# A helical minibinder against a DUF7674 domain

A tyrosine near the start of a helix marks this site on a DUF7674 domain-containing protein from Gammaproteobacteria. It lies beside a short loop, on a surface that mixes aromatic rings, glycines and acidic side chains. The structures and binding effects described here are all computed, not measured.

Target sequence: MTPHEFINSLLEACPDIDSEWQEHLDFWDGDIPGFYNDISVIVHYVLSKYRDNDFQDLENVALVVDLGLNSGNPETSELALIGFLEGILFVGSHENLSPINHKHWLRERSYCALVNLSEAFESLNNK

Starting minibinder: MKKFKIDINLDNIYEYVHNIGRNMIDEKKRGMTEEVREEFKKIVKEAKEFIKKHDGLEDALIKIEFLESAL

Folding the sequences together gives this model.
Amino acid sequence: MTPHEFINSLLEACPDIDSEWQEHLDFWDGDIPGFYNDISVIVHYVLSKYRDNDFQDLENVALVVDLGLNSGNPETSELALIGFLEGILFVGSHENLSPINHKHWLRERSYCALVNLSEAFESLNNK
Amino acid sequence: MKKFKIDINLDNIYEYVHNIGRNMIDEKKRGMTEEVREEFKKIVKEAKEFIKKHDGLEDALIKIEFLESAL
């Protein structure tokens, strides 16, 4: 699974994202945003669905994130971890969310990765 | 770097610093030009100065200093 395939699969898992995605493309006005800017749109969409308790829409997102994280392609695994899961962590913390809040909708491997990211960041801050 | 038109503040500091990191990764993969690298240096310097003016932002300071070293 390539980074491009990962993003396309995530967009397919987000049925209500089309207007936000089009605004993103319009903002870039024909420039290539980059995969990490692309994933940021998906992160905000997911957290909006979480806030509205629309967890049924997150089931397919959770599957694609698990597949991307464990795809064996280092670029895709990095994008899933540092793009998506790290994004969930930092954007979610401003909304008083912690890793445990995502345990019920994330796949087990993705949840473990989110916890490890949170612990690693806290470890850097204590040094 | 269109996403940095919003000013840094106490409510957005962690997302702001994270966004710097995301944009640096994207630009390095694209082939970071000297002009883009100098823009990041300015953005990082301004964010670091903001962080240092406020108490309790040690975690943001550690992150921004790590990003600075990666430029």

The binder lays its first helix across the site, with further contacts from its N-terminal loop and third helix. Each variant is built on the best design so far, called the reference, and compared with it. Mutated residues always belong to the binder, and the partners they touch belong to the target.

## 1. Positions 29 and 30

Tyrosine goes in place of Lys29, which forms a salt bridge with the target's Glu78, and lysine in place of Arg30, which hydrogen-bonds to the backbone of Ile32 and Pro33. Versus the starting design, the pair is predicted to bind about equally well and is not kept. Tyr29 hydrogen-bonds to Glu78 and rests against Tyr36 and Glu75, while Lys30 holds only Ile32. Gains and losses may cancel.

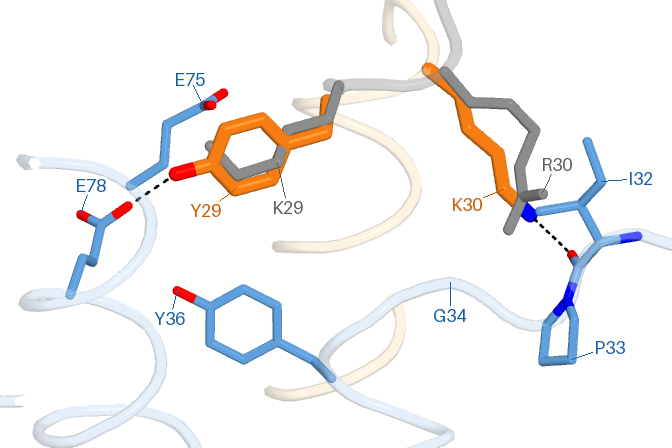
Tyr29 and Lys30 near the target's Ile32, Tyr36 and Glu78, with old side chains gray, new ones orange and target residues blue. Here and below, any dashes link polar atoms that lie close in one sampled model; the text follows the consensus of the predictions, so the two can differ.

## 2. Position 10

Proline goes in place of Leu10, a loop residue with no persistent target contact. All told, this variant is predicted to bind much more strongly and becomes the reference. Pro10 also stays clear of the target, but Tyr14 and Asp59 now reach the target's Leu97, and Arg22 hydrogen-bonds to Asn37. Proline restricts backbone rotation, so it may steady the loop leading into the first helix.

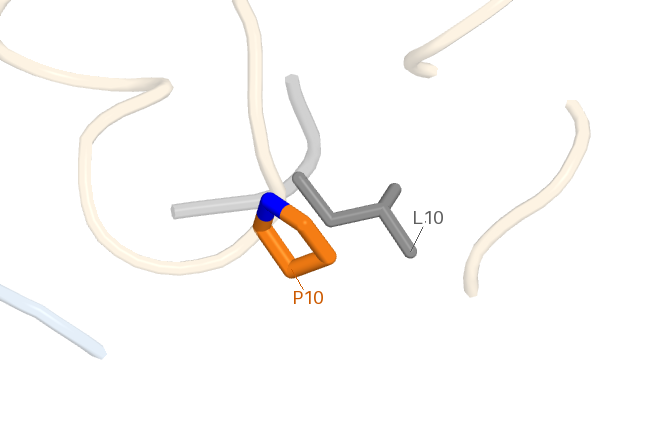
Proline in place of Leu10, with no target residue close enough to draw.

## 3. Positions 22 and 23

Tyrosine goes in place of Arg22, which lies against the target's Tyr36, Asn37 and Ser40 and hydrogen-bonds to Asn37. Phenylalanine goes in place of Asn23, which grazes Asn37. The variant is expected to bind better, and both mutations are carried forward.

Tyr22 nestles among Tyr36, Ile39, Ser40 and Gly83, hydrogen-bonding to the Gly83 backbone, while Phe23 meets Trp28 and Asn37. Contacts with Leu97 and Leu124 lapse. The rings plausibly cover this partly nonpolar surface better, though their contributions cannot be separated.

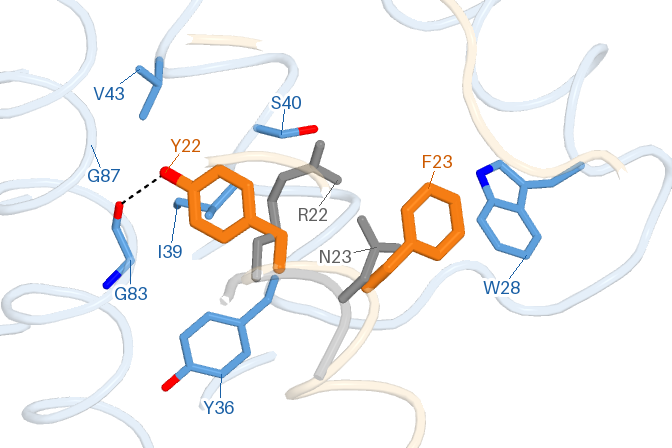
Tyr22 and Phe23 beside the target's Trp28, Tyr36, Ile39 and Gly83.

## 4. Positions 15 and 22

Leucine goes in place of Glu15, which hydrogen-bonds to the target's His44 and touches Val91. Arginine returns in place of Tyr22, the ring between Tyr36 and Gly83. Versus the reference, the pair is predicted to bind far worse and is discarded. No reliable binding arrangement emerges. Earlier designs accommodated arginine here, so its return alone may not explain so large a loss.

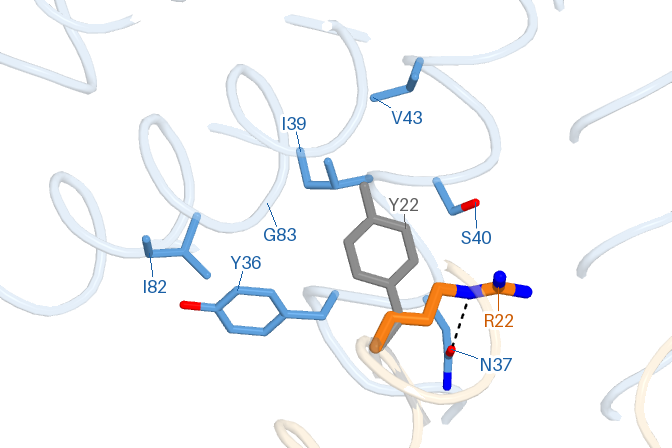
Arginine in place of Tyr22, near the target's Tyr36, Ser40 and Gly83.

## 5. Position 14

Serine goes in place of Tyr14, which leans on the target's Phe90 and His94. All told, the serine variant is modelled as binding more weakly, so tyrosine stays. Ser14 only brushes those rings, and is probably too short to cover them.

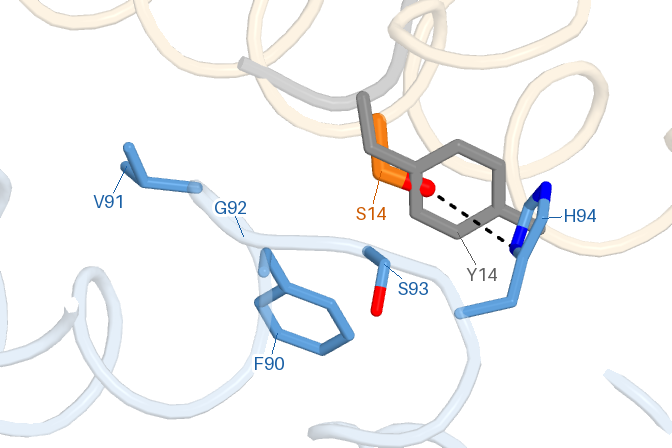
Serine in place of Tyr14, beside the target's Phe90 and His94.

## 6. Positions 14 and 22

Threonine goes in place of Tyr14, the partner of the target's Phe90 and His94, and phenylalanine in place of Tyr22, whose hydroxyl can bond to the Gly83 backbone. The variant is expected to bind far worse and is set aside.

Thr14 keeps only Phe90, and Phe22 loses both the hydrogen bond and Ile39. The binder's Lys63 also leaves Phe90, although its Asp11 backbone gains a bond to His94. Either mutation could contribute, since each trims away contacts.

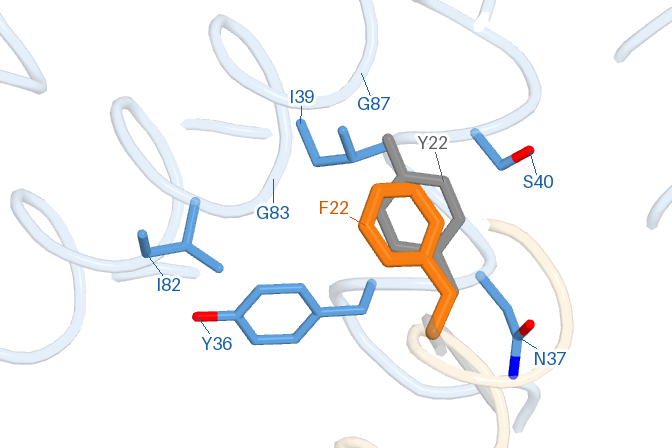
Phenylalanine in place of Tyr22, among the target's Tyr36, Ile39 and Gly83.

## 7. Positions 4 and 18

Leucine goes in place of Phe4, which skims the target's Phe27, and methionine in place of His18, which sits against Glu86, Gly87, Phe90 and Val91. Versus the reference, the pair is predicted to bind better, and this variant becomes the new reference.

Both residues keep their predecessors' partners, while Phe23 leaves Asn37 and Asp59 loses its bond to Asn125. The contacts do not explain the gain. Flexible, nonpolar methionine may fit the surface over Gly87 more closely, but Leu4 could also matter.

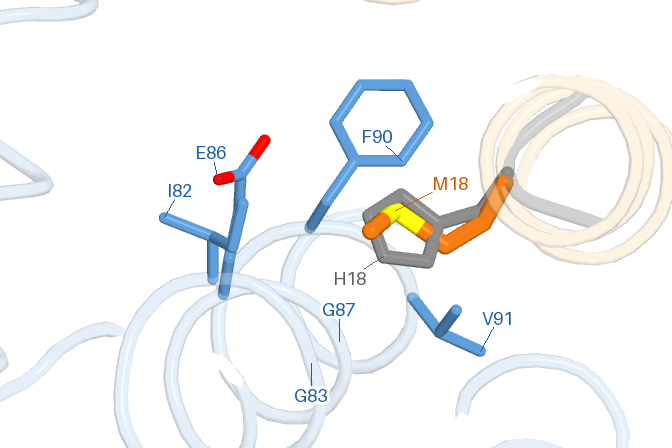
Methionine in place of His18, beside the target's Glu86, Gly87, Phe90 and Val91.

## 8. Positions 11 and 14

Proline goes in place of Asp11, which has a glancing contact with the target's His94, and tryptophan in place of Tyr14, now against Phe90, Ser93 and His94. All told, the variant is computed to bind much more weakly and is dropped.

The binder docks differently. Pro11 meets Trp28 and Pro33, while Trp14 lies against Tyr36, Glu86 and Gly87 and bonds to the Ile82 backbone. A reshaped loop or the bulkier ring may disfavor the original fit.

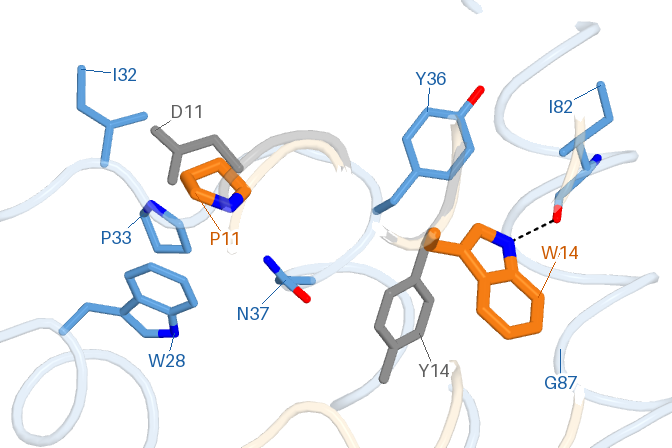
Pro11 and Trp14 near the target's Trp28, Pro33 and Tyr36, with the old binder laid onto the new pose.

## 9. Positions 36 and 52

Isoleucine goes in place of the binder's Val36, and glutamate in place of Lys52, both on the second helix and without lasting target contacts. The variant is expected to bind about equally well, and the reference stands. Neither new residue engages the target, which presumably explains why even a charge reversal is tolerated.

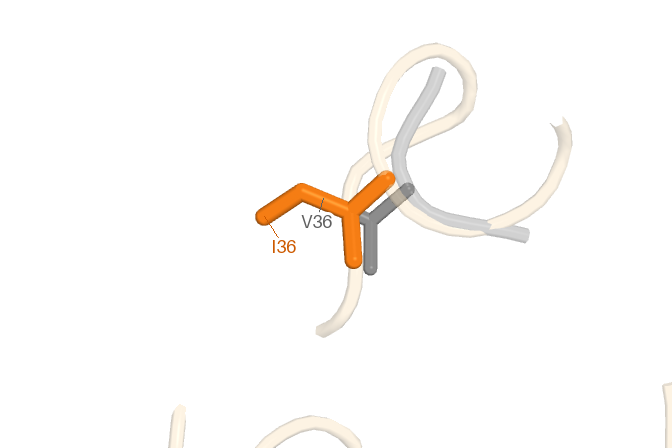
Isoleucine in place of the binder's Val36, with no target residue near enough to show.

## 10. Positions 26 and 62

Asparagine goes in place of Asp26, which touches the target's Gly34 and Tyr36 and hydrogen-bonds to the backbone of Phe35, Tyr36 and Asn37, as well as to the Asn37 side chain. Alanine goes in place of Ile62, which rests on Phe121 and Asn125. Versus the reference, the pair is predicted to bind far worse and is not retained.

The model finds no dependable pose. A carboxylate suits the exposed backbone NH groups at the start of a helix, whereas asparagine lacks the charge and exchanges an acceptor for a donor. Lost packing at position 62 may also contribute.

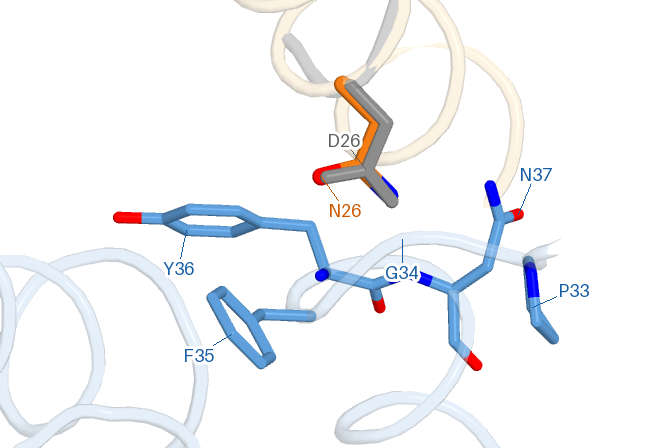
Asparagine in place of Asp26, near the target's Phe35, Tyr36 and Asn37, with the variant laid onto the earlier pose.

## 11. Position 58

Proline goes in place of Glu58, which makes no sustained target contact. All told, the variant is predicted to bind essentially no differently and is not adopted. Pro58 stays off the target, while Asp59 regains its bond to Asn125. The position lies early in the third helix, where proline is often tolerated.

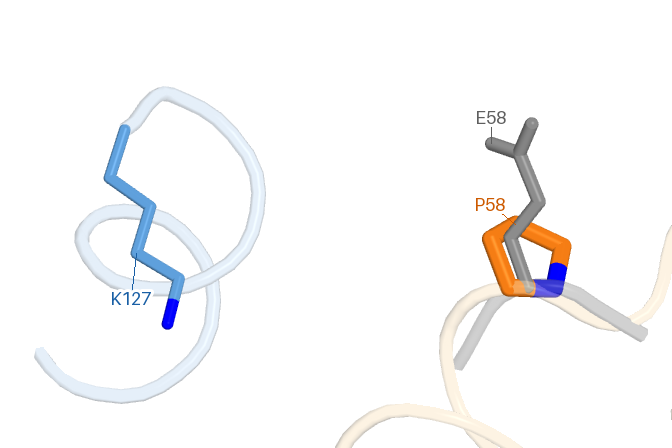
Proline in place of Glu58, with the target's Lys127 nearby.

## 12. Positions 3 and 26

Methionine goes in place of Lys3, which grazes the target's Phe27, and asparagine in place of Asp26, the partner of the backbone from Phe35 to Asn37. The variant is expected to bind far worse, and neither mutation is kept.

The binder shifts to another pose, where neither new residue holds the target. Asn26 has now accompanied large predicted losses with different companion mutations, which implicates the missing carboxylate without isolating it.

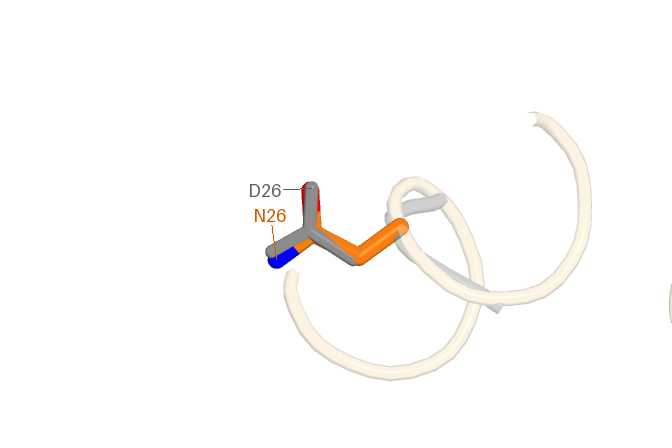
Asparagine in place of Asp26, with the old binder laid onto the new pose and no target residue within drawing range.

## 13. Position 14

Tryptophan alone goes in place of Tyr14, which covers the target's Phe90, Ser93 and His94. Versus the reference, tryptophan is predicted to bind worse, and tyrosine remains. Trp14 keeps Phe90 and His94 and adds a hydrogen bond to His94, but loses Ser93. Since serine also fares worse, this patch seems to favor tyrosine's particular size and shape.

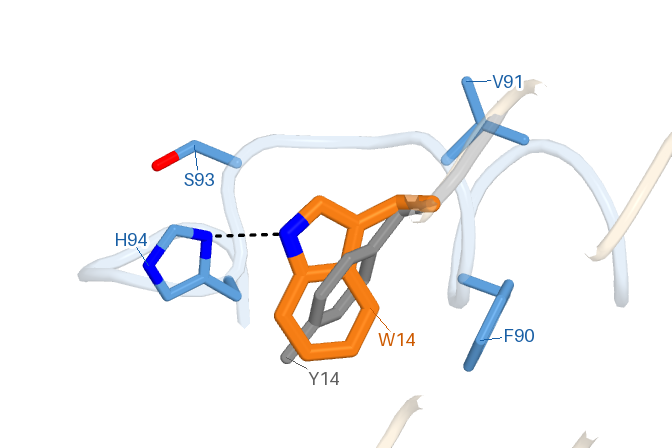
Tryptophan in place of Tyr14, beside the target's Phe90, Ser93 and His94.

## 14. Positions 23 and 63

Leucine goes in place of both Phe23, which contacts the target's Trp28, and Lys63, which forms a salt bridge with Glu86 and lies along Phe90. All told, the variant is modelled as binding more weakly and is passed over.

Leu23 still reaches Trp28, but Leu63 cannot pair with Glu86 and scarcely meets Phe90. The Glu15 bond to His44 and the Met18 contact with Gly87 also disappear. The lost salt bridge is a plausible cause, as is the missing ring at position 23.

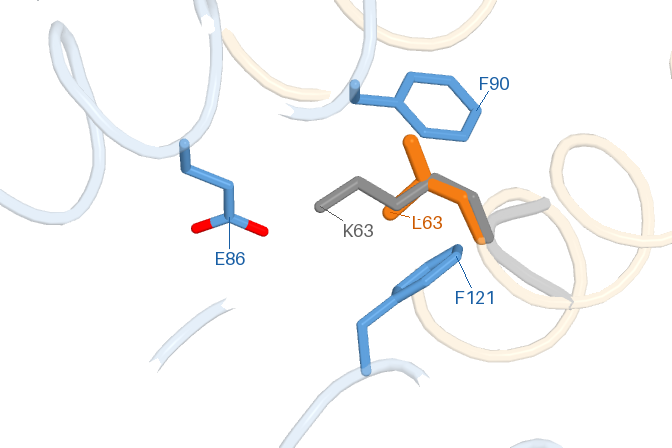
Leucine in place of Lys63, near the target's Glu86, Phe90 and Phe121.

## 15. Position 13

Glutamine goes in place of Ile13, which lightly touches the target's His94. The glutamine variant is expected to bind worse, so isoleucine stays. Gln13 has no lasting target contact, but so faint a loss explains little. A nonpolar side chain here may instead support the binder's own fold.

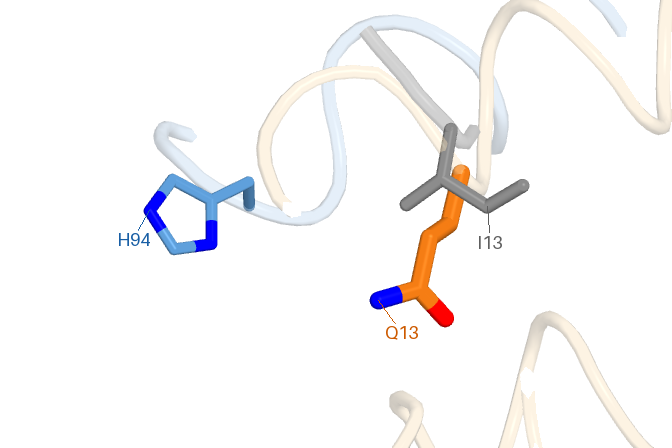
Glutamine in place of Ile13, near the target's His94.

## 16. Positions 2 and 18

Tryptophan goes in place of Lys2, which lies on the target's Phe27 and Trp28, bonds to the Phe27 backbone and forms a salt bridge with Asp31. Threonine goes in place of Met18, which spans Glu86, Gly87, Phe90 and Val91. Versus the reference, the pair is predicted to bind worse and is discarded.

Trp2 lets go of the target, Thr18 reaches only Val91, and Glu15 loses His44. Renewed contacts with Asn37 and Asn125 apparently do not make up for the lost charge and reach.

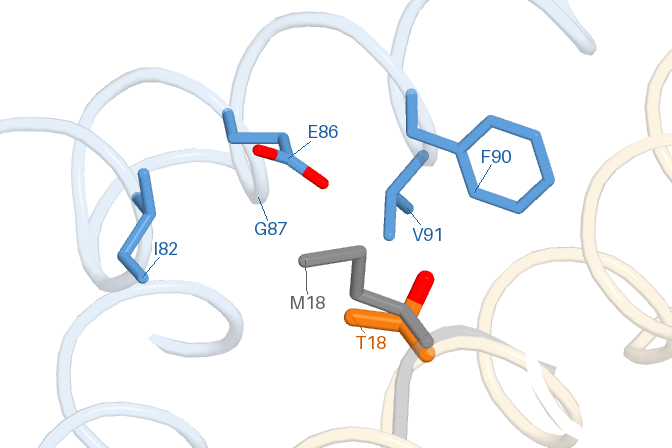
Threonine in place of Met18, beside the target's Gly87, Phe90 and Val91.

## 17. Positions 14 and 22

Proline goes in place of Tyr14, on the target's Phe90, Ser93 and His94, and glycine in place of Tyr22, between Tyr36 and Gly83. All told, the variant is computed to bind much more weakly and is not kept.

Pro14 retains only His94, and Gly22 hardly reaches Tyr36. Met18 also loses Gly87, and Lys29 loses Tyr36. Besides removing both rings, the mutations introduce poor helix formers, which may loosen the first helix.

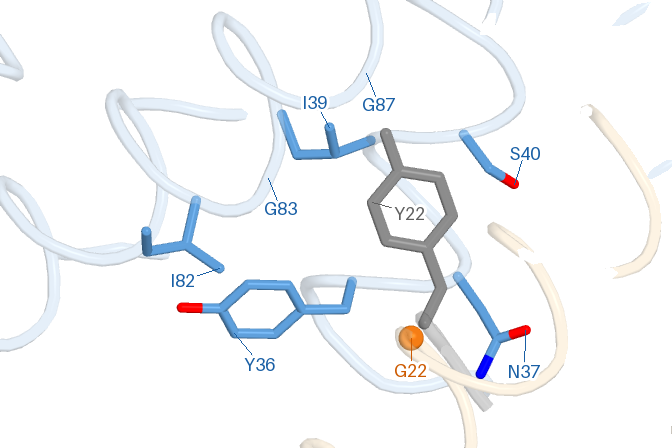
Glycine in place of Tyr22, near the target's Tyr36, Ile39 and Gly83.

## 18. Positions 30 and 60

Proline goes in place of Arg30, which bonds to the target's backbone at Ile32 and Pro33, and glutamine in place of Ala60, which brushes Phe90. The variant is expected to bind far worse, leaving the reference unchanged. No convincing pose is found. Proline cannot donate those hydrogen bonds and may distort the helix, while glutamine may crowd the space near Phe90.

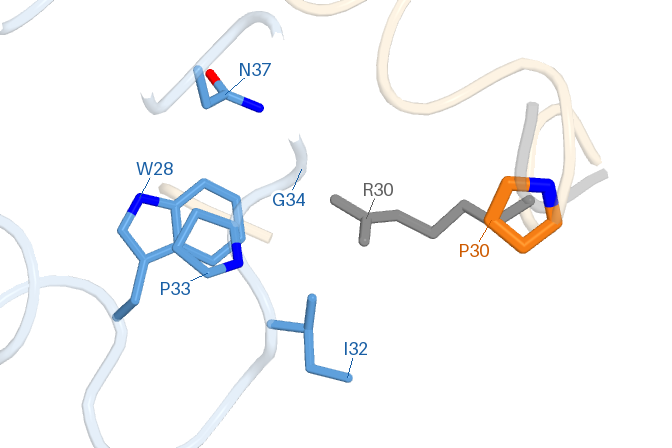
Proline in place of Arg30, near the target's Ile32 and Pro33, with the variant laid onto the earlier pose.

## 19. Positions 13 and 15

Valine goes in place of Ile13, at the edge of the target's His94, and leucine in place of Glu15, which bonds to His44 and touches Val91. Versus the reference, the pair is predicted to bind about equally well and is not adopted.

Val13 still grazes His94. Leu15 keeps Val91 but gives up His44, while the binder's Asn19 gains a bond to Ser40. The His44 bond thus appears dispensable here, suggesting that the large loss in variant 4 needed more than Leu15.

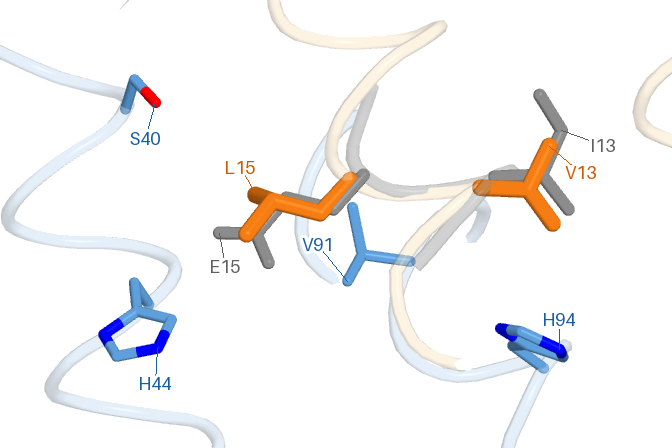
Val13 and Leu15 near the target's His44, Val91 and His94.

## The resulting design

The best design overall is variant 7, which carries Leu4, Pro10, Met18, Tyr22 and Phe23. It is predicted to bind far better than the starting design, with a confidently modelled interface.

Final minibinder: MKKLKIDINPDNIYEYVMNIGYFMIDEKKRGMTEEVREEFKKIVKEAKEFIKKHDGLEDALIKIEFLESAL

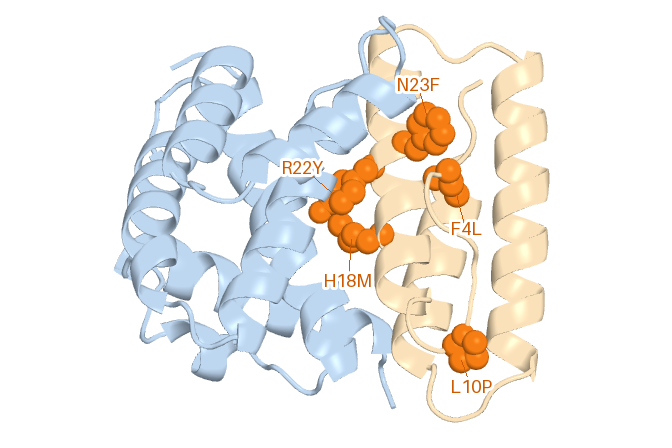
The final complex, with the target pale blue, the binder pale orange and side chains that differ from the start as orange spheres.

## What the target asks of a binder

The predictions favor a first helix that combines backbone recognition with fitted nonpolar packing. Asp26 presents a carboxylate to the target's backbone from Phe35 to Asn37, and position 30 supplies a donor, arginine or lysine, to the adjoining loop. Tyr14 covers Phe90 and His94, Met18 reaches across Gly87, Tyr22 fits between Tyr36 and Gly83, and Phe23 meets Trp28. Of these, only position 14 was varied alone.

Around this core, the favored design pairs Lys2 with the target's Asp31, Lys29 with Glu78 and Lys63 with Glu86, and sets nonpolar Ile62 against Phe121. Proline at loop position 10 gives a large predicted gain without touching the target. Binder positions 15, 29, 36, 52 and 58 appear more permissive.

The predictions argue against serine or tryptophan at position 14 and glutamine at position 13. On the evidence of paired mutations, they also discourage neutralizing Asp26, shortening Met18 or Tyr22, removing the lysines at positions 2 and 63, and putting proline or glycine into the first helix.